The target is a DUF4242 domain-containing protein from Actinomycetota.

Target sequence: MPDYCLELYLAGGSRSALEEAAERARAVADSFGAGGRSVRYLRSTYLVEDETCLHFFAAFSGEDVAEAARQAGLTGDRVTRSIDTDHTLQRVREVRRAPKEGGVP

Starting nanobody, numbered sequentially along the chain: DVQLQESGGGLVQAGGSLRLSCAASGSILDFSLIGWWRQAPGKEREFVARILNSRDTYLADSVKGRFTISIDSAENTLALQMNRLKPEDTAVYYCFAYRGSFYWGQGTQVTVSS

Modelled complex:
């Protein structure tokens, strides 16, 4: 699966606001499938001088990332392909446990 | 912990309407996301609609123009008004809410006959 970057402006971002947005992004990607398509949250970065929040995902298409972002209320509008040169990307195999919520079978 | 309870499901003919309600334990205004998902037999769960921070709405393209999502703060309920229903809308509809975690209701069945 390719990597994608969702870029959005966040004036005066606090660590707690970034962490909340990132956790919401992770939870939406884990729980929301757009027609059975897969979106996996990777990480977030805030560029302090630019006041720009970057959220990174693995997905089959940028359209799936943009839709997950809209559902999560991450209304930055730019989704682009990204390439990560960090070798840890090859080991990013987080075992996600989708929690069973509200007694749904 | 958060508990969500859906109501208002049922059997309706194509072109008809239904209104779903979701009651929450605790204040519904405290959730940063609240909304509806649905799941048809043998299919993945599908996003329907959500409200962000009690004011910003977003609906899936498949239901836009036919469904309306709203909060009734006086009744402490989330509502989904479903108009011009199609057989493709047949599913179990789940209320969801987010505050640090997602919480899900038990689901209510909506069946649309042709």
């Amino acid at each position: 699966m390719p990597d994608y970057c969702l870029e959005l402006y966040l004036a005066g971002g606090s660590r707690s606001a970034l962490e909340e947005a990132a956790e919401r992004a992770r939870a939406v990607a884990d729980s929301f499938g757009a027609g059975g398509r897969s979106v996996r949250y990777l990480r977030s970065t805030y560029l302090v001088e630019d006041e720009t929040c970057l959220h990174f995902f693995a997905a089959f298409s940028g359209e799936d990332v943009a839709e997950a972002a809209r559902q999560a209320g991450l209304t930055g509008d730019r989704v682009t392909r990204s390439i990560d040169t960090d070798h840890t990307l090859q080991r990013v195999r987080e075992v996600r446990r989708a929690p069973k919520e509200g007694g749904v079978p | 912990d958060v508990q969500l309870q859906e109501s208002g499901g049922g059997l309706v003919q194509a072109g008809g309407s239904l209104r779903l309600s979701c009651a929450a334990s605790g204040s519904i205004l405290d959730f940063s996301l609240i909304g509806w998902w649905r799941q048809a037999p043998g299919k993945e769960r599908e996003f329907v609609a959500r409200i962000l921070n009690s004011r910003d709405t977003y609906l899936a393209d498949s239901v836009k123009g036919r469904f309306t999502i709203s909060i009734d703060s006086a009744e402490n309920t989330l509502a989904l008004q479903m108009n011009r229903l199609k057989p493709e809308d047949t599913a179990v509809y789940y209320c969801f809410a987010y505050r640090g975690s997602f919480y899900w209701g038990q689901g209510t069945q909506v069946t649309v006959s042709s």

Every structure here is computed, and every verdict on binding comes from assessing those predicted interfaces rather than from measurement.

## Variant 1: position 32

Bearing p.Ser32Asn, the binder is predicted to bind about as strongly as before. Serine, in CDR1, has no steady contact, and the longer asparagine only grazes the target's Glu20. Elsewhere, the binder's Phe102 loses contact with target Val28. We keep the starting design as the parent.

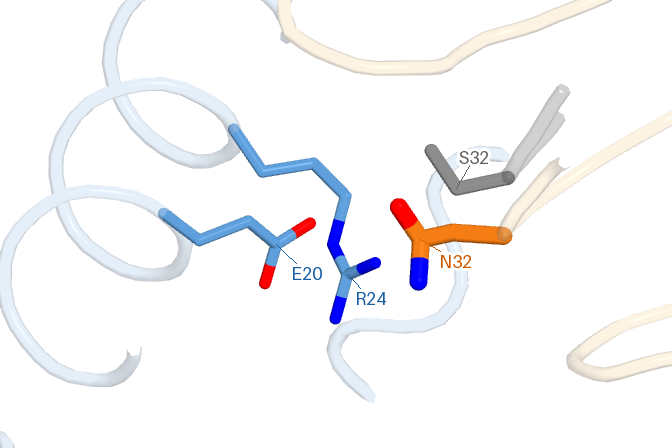
Here is p.Ser32Asn near Glu20 and Arg24, with the old side chain gray, the new one orange and target residues blue. In every panel, a dashed line is a polar contact in that particular model; the text goes by what most predictions agree on, which may be fewer bonds.

## Variant 2: position 98

Relative to the parent, p.Tyr98Leu seems to favor complex formation in the model. In CDR3, tyrosine rests against the target's Arg24, whereas leucine reaches Glu23, Arg24 and Ala27. The backbone of binder Gly100 also gains a hydrogen bond to Glu23. Perhaps the smaller side chain lets this loop settle against the target helix. This becomes our parent.

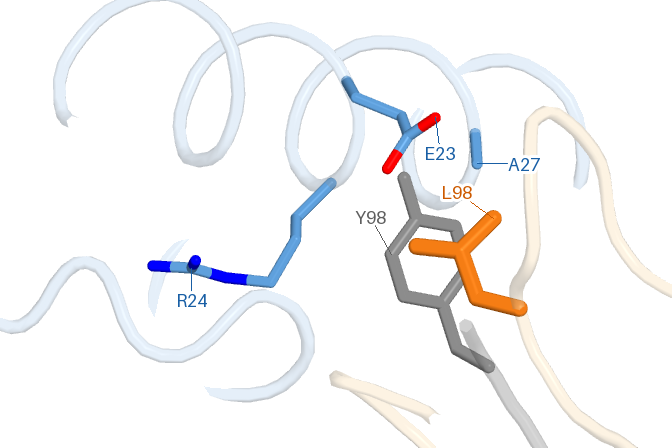
We see p.Tyr98Leu beside target Glu23, Arg24 and Ala27.

## Variant 3: position 58

Swapping in p.Tyr58Arg is expected to leave us a far weaker binder. The CDR2 tyrosine hydrogen-bonds to the target's Glu67 and Arg70, and packs against both and Gln71. With arginine, the binder cannot be placed reliably. Arginine might pair with Glu67, but it lacks the aromatic ring and brings positive charge near Arg70. We keep the parent.

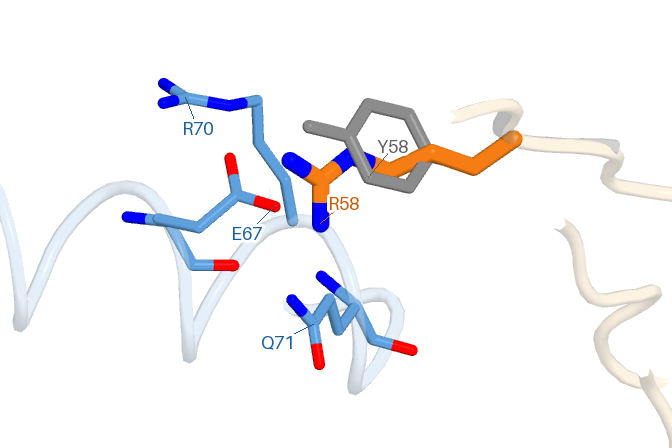
This overlay on the parent's pose shows p.Tyr58Arg with target Glu67, Arg70 and Gln71.

## Variant 4: positions 33, 50 and 102

Together, p.Leu33Met, p.Arg50Glu and p.Phe102Arg make predicted binding much weaker, with no trustworthy pose. In the parent, Leu33 leans on target Arg24, Arg50 hydrogen-bonds to the backbone of target Arg70 and Gln71, and Phe102 covers target Ala27, Val28 and Ser31. Glutamate cannot donate to backbone carbonyls, and arginine may suit that largely nonpolar patch poorly. We cannot separate the effects, and we keep none of these mutations.

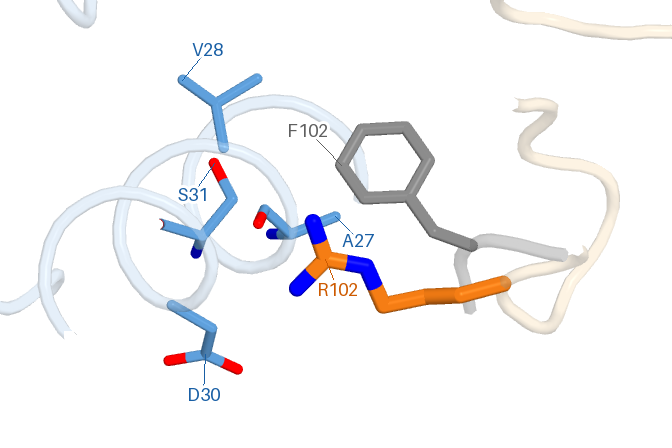
Laid onto the parent's pose, p.Phe102Arg appears with target Ala27, Val28, Asp30 and Ser31.

## Variant 5: position 58

If we introduce p.Tyr58Glu, what we see in the prediction is far looser binding. The tyrosine's packing and hydrogen bonds around target Glu67 and Arg70 give way to an uncertain pose. Since neither charge works here, the site probably needs the shape and bonding of tyrosine more than an ion pair. The parent stands.

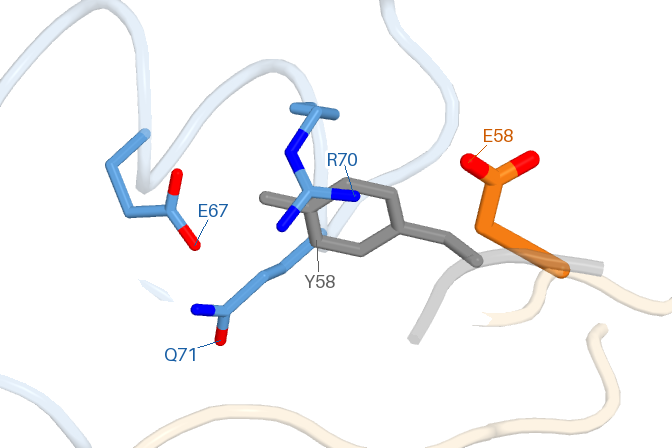
Here is p.Tyr58Glu with target Glu67, Arg70 and Gln71.

## Variant 6: positions 33, 52, 100 and 102

Following p.Leu33Tyr, p.Leu52Gly, p.Gly100Asn and p.Phe102Leu, modelled binding is sharply reduced, and no dependable pose emerges. Both of the replaced leucines touch target Arg24 in the parent, and glycine leaves no side chain to do so. Asparagine may constrain the backbone that bonds to target Glu23, while leucine offers less surface than Phe102. Any of these could matter, and we discard the set.

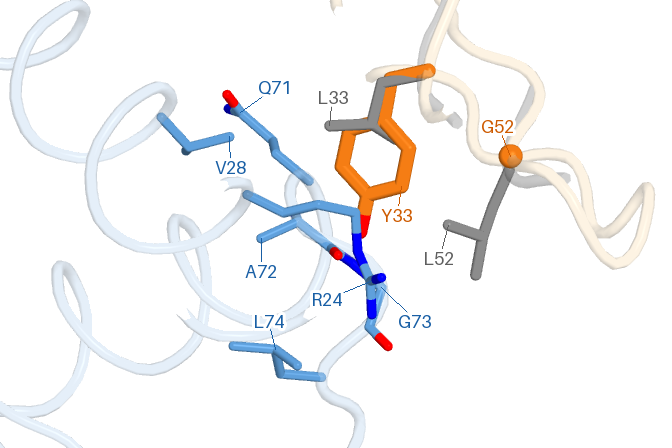
On the parent's pose, p.Leu33Tyr and p.Leu52Gly appear with target Arg24, Val28 and Gln71 through Leu74.

## Variant 7: positions 32, 33 and 58

Bearing p.Ser32Thr, p.Leu33Asp and p.Tyr58Phe, the binder is predicted to bind far less strongly, with no settled placement. Ser32 only brushes the target, but aspartate puts a charge where leucine packs on target Arg24. Phenylalanine keeps the ring at 58 and drops the hydroxyl that bonds to target Glu67 and Arg70. The hydroxyl may matter, though this variant does not isolate it. We stay with the parent.

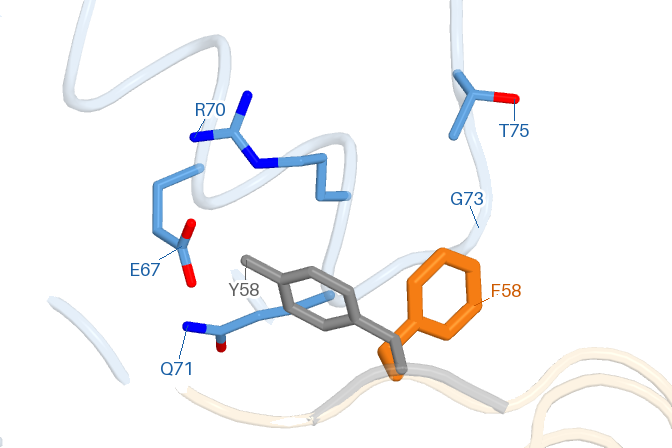
Overlaid on the parent's pose, p.Tyr58Phe is shown with target Glu67, Arg70 and Gln71.

## Variant 8: position 33

Relative to the parent, p.Leu33Phe seems to leave predicted complex formation about the same. The ring keeps leucine's contact with target Arg24 and adds Ala72. But the pose shifts, and the binder's Leu98, Gly100 and Phe102 lose contact with target Ala27, Glu23 and Val28, respectively. Gains and losses may cancel, and the parent stays.

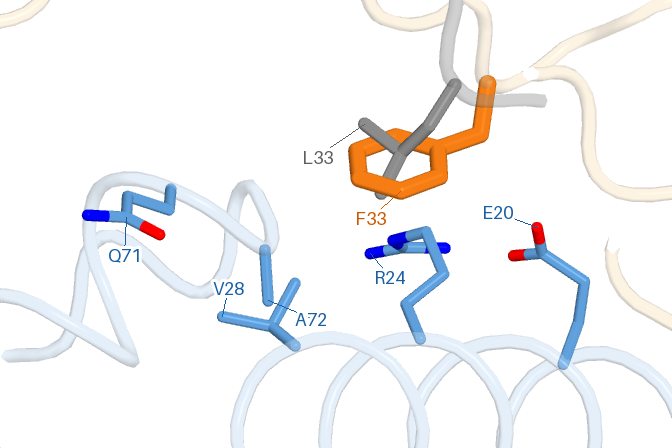
We see p.Leu33Phe among target Arg24, Val28, Gln71 and Ala72.

## Variant 9: positions 33, 98 and 100

Swapping in p.Leu33Met, p.Leu98His and p.Gly100Ile is expected to give a much weaker binder. All three parent residues meet the target helix around Glu23 and Arg24, and the variant has no reliable pose. Histidine is more polar than leucine, and branched isoleucine could distort the loop at Gly100, but the cause remains unresolved. Nothing carries forward.

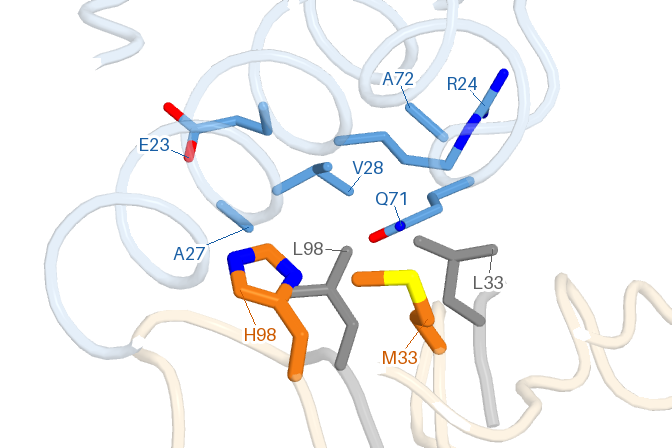
Here are p.Leu98His and p.Leu33Met with target Glu23, Arg24, Ala27 and Ala72.

## Variant 10: positions 50, 52, 58 and 100

Combining p.Arg50Glu, p.Leu52Gln, p.Tyr58Ala and p.Gly100Lys makes computed binding far weaker, and the docking becomes uncertain. We remove both the arginine and the tyrosine that hydrogen-bond around target Arg70. We also make position 52 polar and add bulk at the glycine that bonds to target Glu23. No single mutation can take the blame, and we retain the parent.

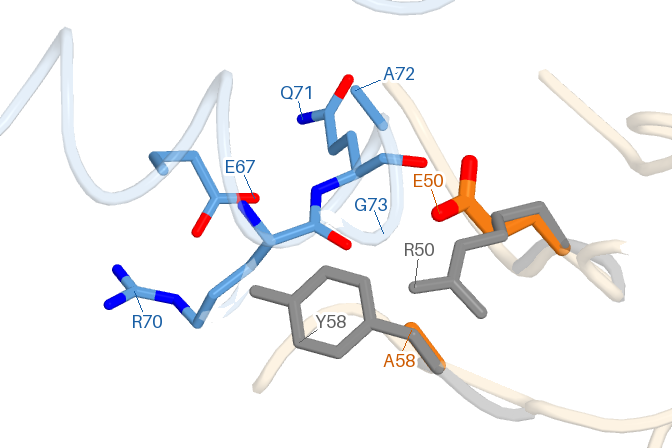
On the parent's pose, p.Arg50Glu and p.Tyr58Ala appear with target Glu67, Arg70 and Gln71.

## Variant 11: positions 32, 52, 58 and 98

If we introduce p.Ser32His, p.Leu52Arg, p.Tyr58Arg and p.Leu98Phe, the model shows much looser binding and no credible pose. Arginine at 58 has already done this alone. The other new arginine replaces a leucine touching target Arg24, so repulsion may add to the trouble. We learn little about positions 32 and 98, and the parent remains.

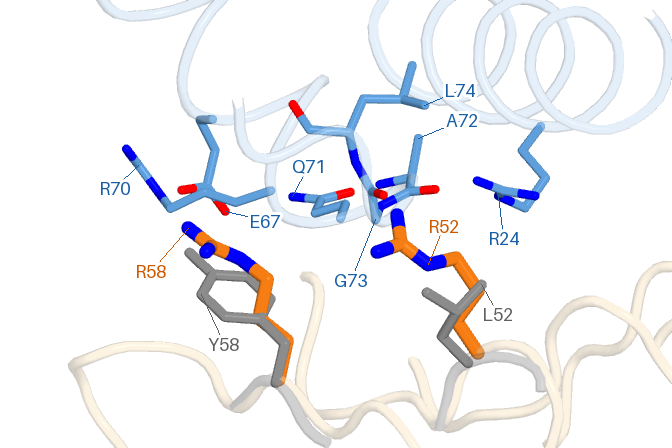
This overlay on the parent's pose shows p.Tyr58Arg and p.Leu52Arg with target Arg24, Glu67, Arg70 and Gln71.

## Variant 12: position 50

Following p.Arg50Ser, predicted binding is greatly reduced. This time the CDR2 arginine changes alone, and that is enough to leave the pose undetermined. Arginine donates hydrogen bonds to the backbone of target Arg70 and Gln71, near the end of a helix, and serine is presumably too short to reach. We keep Arg50.

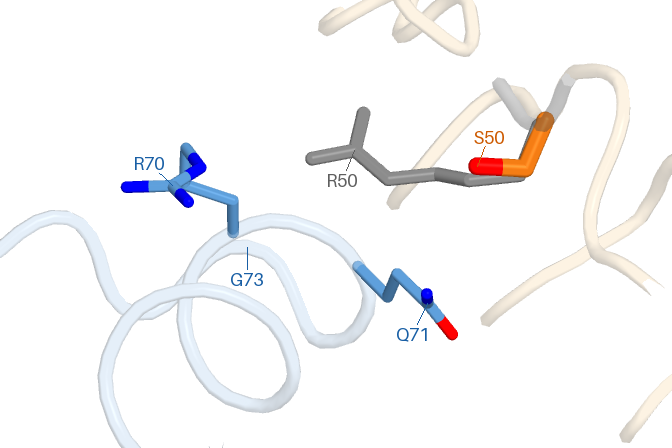
Laid onto the parent's pose, p.Arg50Ser is shown with target Arg70, Gln71 and Gly73.

## Variant 13: positions 32, 33 and 101

Bearing p.Ser32Asn, p.Leu33Phe and p.Ser101Arg, the binder is predicted to bind more strongly. Where leucine touches only target Arg24, phenylalanine now also meets Val28, Gln71 and Ala72, bridging two helices. Neither Asn32 nor Arg101 holds a steady contact. The broader packing may help, yet Phe33 alone made little difference, as did Asn32 in the starting design. We credit the combination, which becomes the parent.

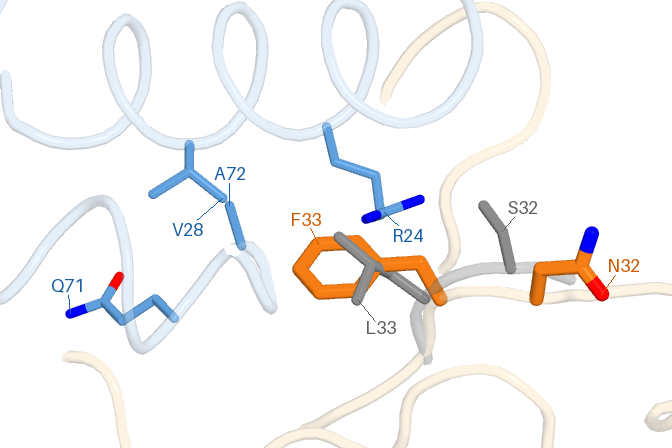
With the old binder laid onto the new pose, p.Leu33Phe and p.Ser32Asn appear with target Arg24, Val28, Gln71 and Ala72.

## Variant 14: position 58

Relative to this parent, p.Tyr58Ser seems to strongly disfavor complex formation, and the model finds no secure pose. Serine retains a hydroxyl, but probably cannot carry it out to target Glu67 and Arg70, and it has no ring to pack against Gln71. Tyr58 stays.

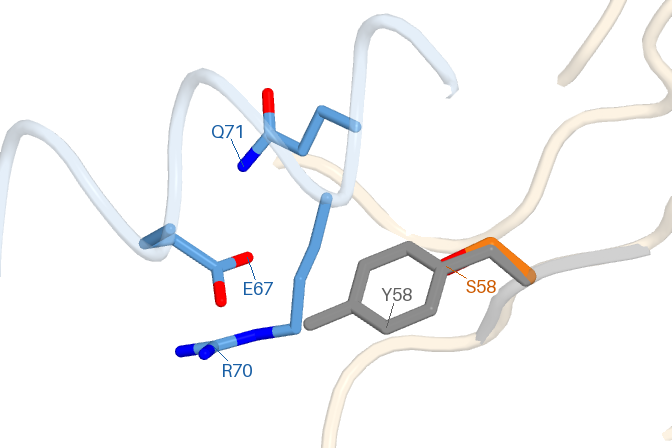
Overlaid on the parent's pose, p.Tyr58Ser is shown with target Glu67, Arg70 and Gln71.

## Variant 15: positions 33, 50 and 52

Swapping in p.Phe33Arg, p.Arg50Ser and p.Leu52Asp is expected to leave a far weaker binder, whose placement is unclear. Charges replace two hydrophobic residues that pack on target Arg24, and we lose Arg50's backbone bonding. Serine at 50 was already damaging alone, so we cannot judge the other mutations. We keep the parent.

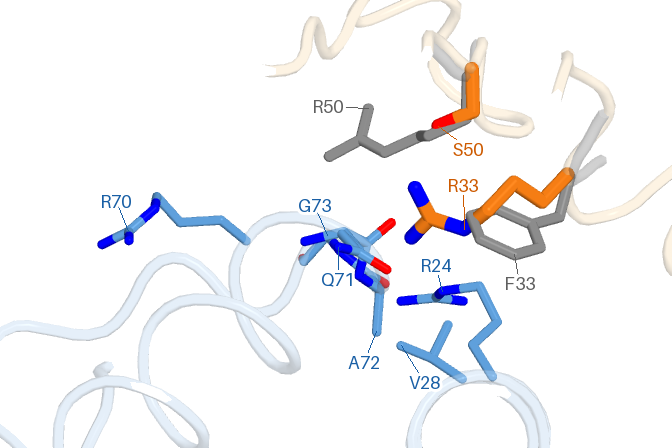
On the parent's pose, p.Phe33Arg and p.Arg50Ser appear with target Arg24, Val28, Arg70 and Gln71.

## Variant 16: position 98

On its own, p.Leu98Pro makes predicted binding much weaker. Leucine packs against target Glu23, Arg24 and Ala27, whereas proline only skims the first two. The pose moves, and binder Phe33 loses target Gln71. In this loop context, the compact, rigid proline apparently fails to fill leucine's place. The parent is unchanged.

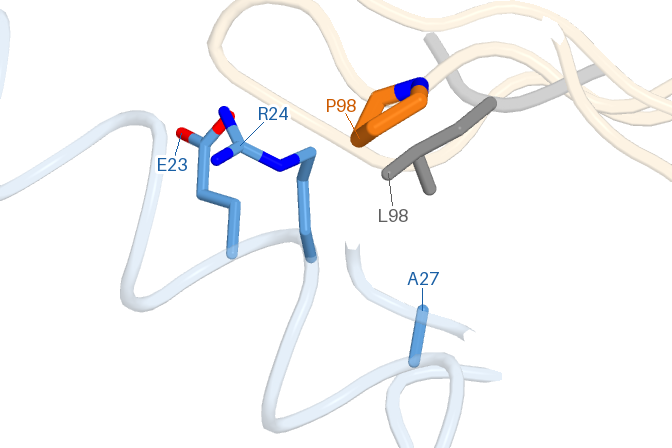
We see p.Leu98Pro beside target Glu23, Arg24 and Ala27.

## Variant 17: positions 34, 54, 98 and 102

If we introduce p.Ile34Val, p.Ser54Gly, p.Leu98Pro and p.Phe102Gln, the prediction shows tighter binding. The pose shifts, and proline now packs against target Glu20, Glu23 and Arg24. Gln102 trades phenylalanine's contacts with target Ala27 and Val28 for a hydrogen bond to the Glu23 backbone. The binder's framework Trp37 takes over that nonpolar patch and hydrogen-bonds to target Ser31 instead of just resting on it, while binder Phe33 gives up Val28 and Gln71.

Positions 34 and 54 have no steady contacts before or after, so any role is probably indirect. Proline evidently depends on its company, perhaps because the other mutations allow a pose that suits it. All four carry forward into the new parent.

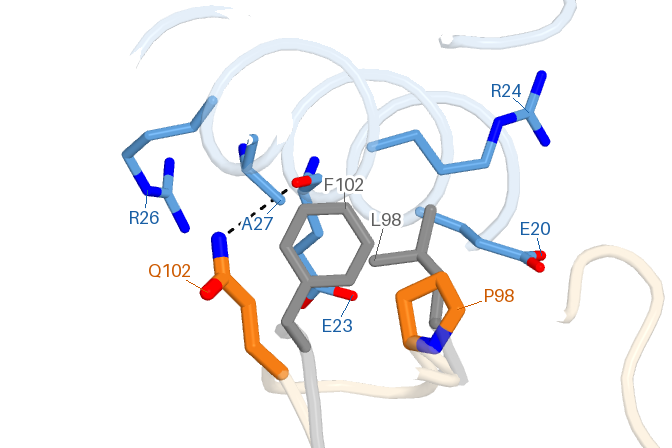
With the old binder laid onto the new pose, p.Leu98Pro and p.Phe102Gln appear with target Glu20, Glu23, Arg24 and Ala27.

## Variant 18: positions 33, 98 and 102

Following p.Phe33Leu, p.Pro98Tyr and p.Gln102Phe, which restore three starting residues, modelled binding is heavily reduced. Leucine makes only glancing contacts where Phe33 packs on target Arg24 and Ala72. Tyrosine touches target Arg24 and Ala27 but misses Glu20 and Glu23. Phe102 forfeits glutamine's hydrogen bond and returns to target Ala27, Val28 and Ser31, all of which binder Trp37 loses as the pose shifts. This suggests that the two aromatics compete for one patch. We keep the parent.

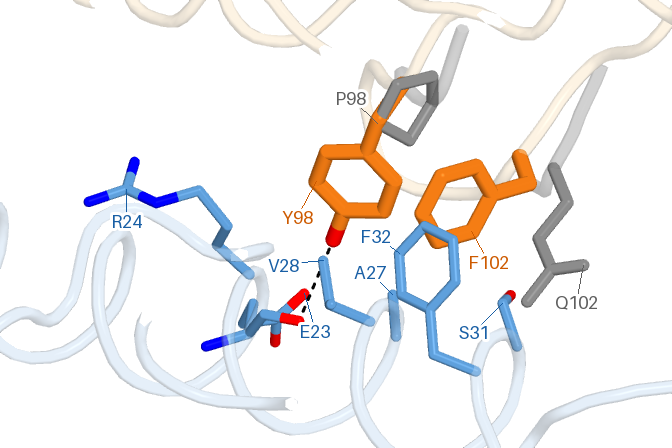
With the old binder laid onto the new pose, p.Gln102Phe and p.Pro98Tyr appear with target Glu23, Arg24, Ala27, Val28 and Ser31.

## What this target wants

Our best design is variant 17, with a confidently modelled interface and far better predicted binding than the start.

Final sequence: DVQLQESGGGLVQAGGSLRLSCAASGSILDFNFVGWWRQAPGKEREFVARILNGRDTYLADSVKGRFTISIDSAENTLALQMNRLKPEDTAVYYCFAPRGRQYWGQGTQVTVSS

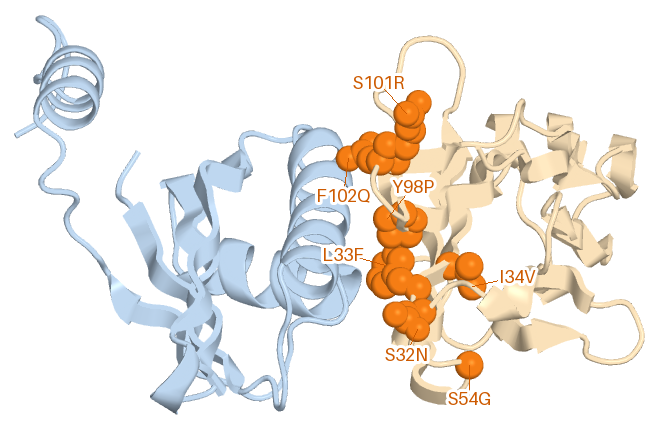
The whole final complex shows the target in pale blue, the binder in pale orange and side chains that differ from the start as orange spheres.

Around target Glu67, Arg70 and Gln71, the predictions favor a long hydrogen-bond donor at binder position 50, arginine, and a hydroxyl-bearing ring at 58, tyrosine. Binder Phe47 and Leu52 add packing on target Gln71 and Gly73, while Phe33 spans target Arg24 and Ala72.

Along the other helix, they favor binder aromatics Trp37 and Phe96 over target Ala27, with Trp37 also reaching Val28 and Ser31. Compact Pro98 sits against target Glu20, Glu23 and Arg24. Polar groups complete the fit: binder Asn32 now hydrogen-bonds to target Glu20, and Gln102 and the backbones of Gly100 and Arg101 bond to target Glu23.

The predictions argue against shortening Arg50, replacing Tyr58 with a small or charged residue, or introducing Pro98 without its accompanying mutations. Charges at 33 or 52 and side chains at 100 also look risky, although we have seen them only in combinations.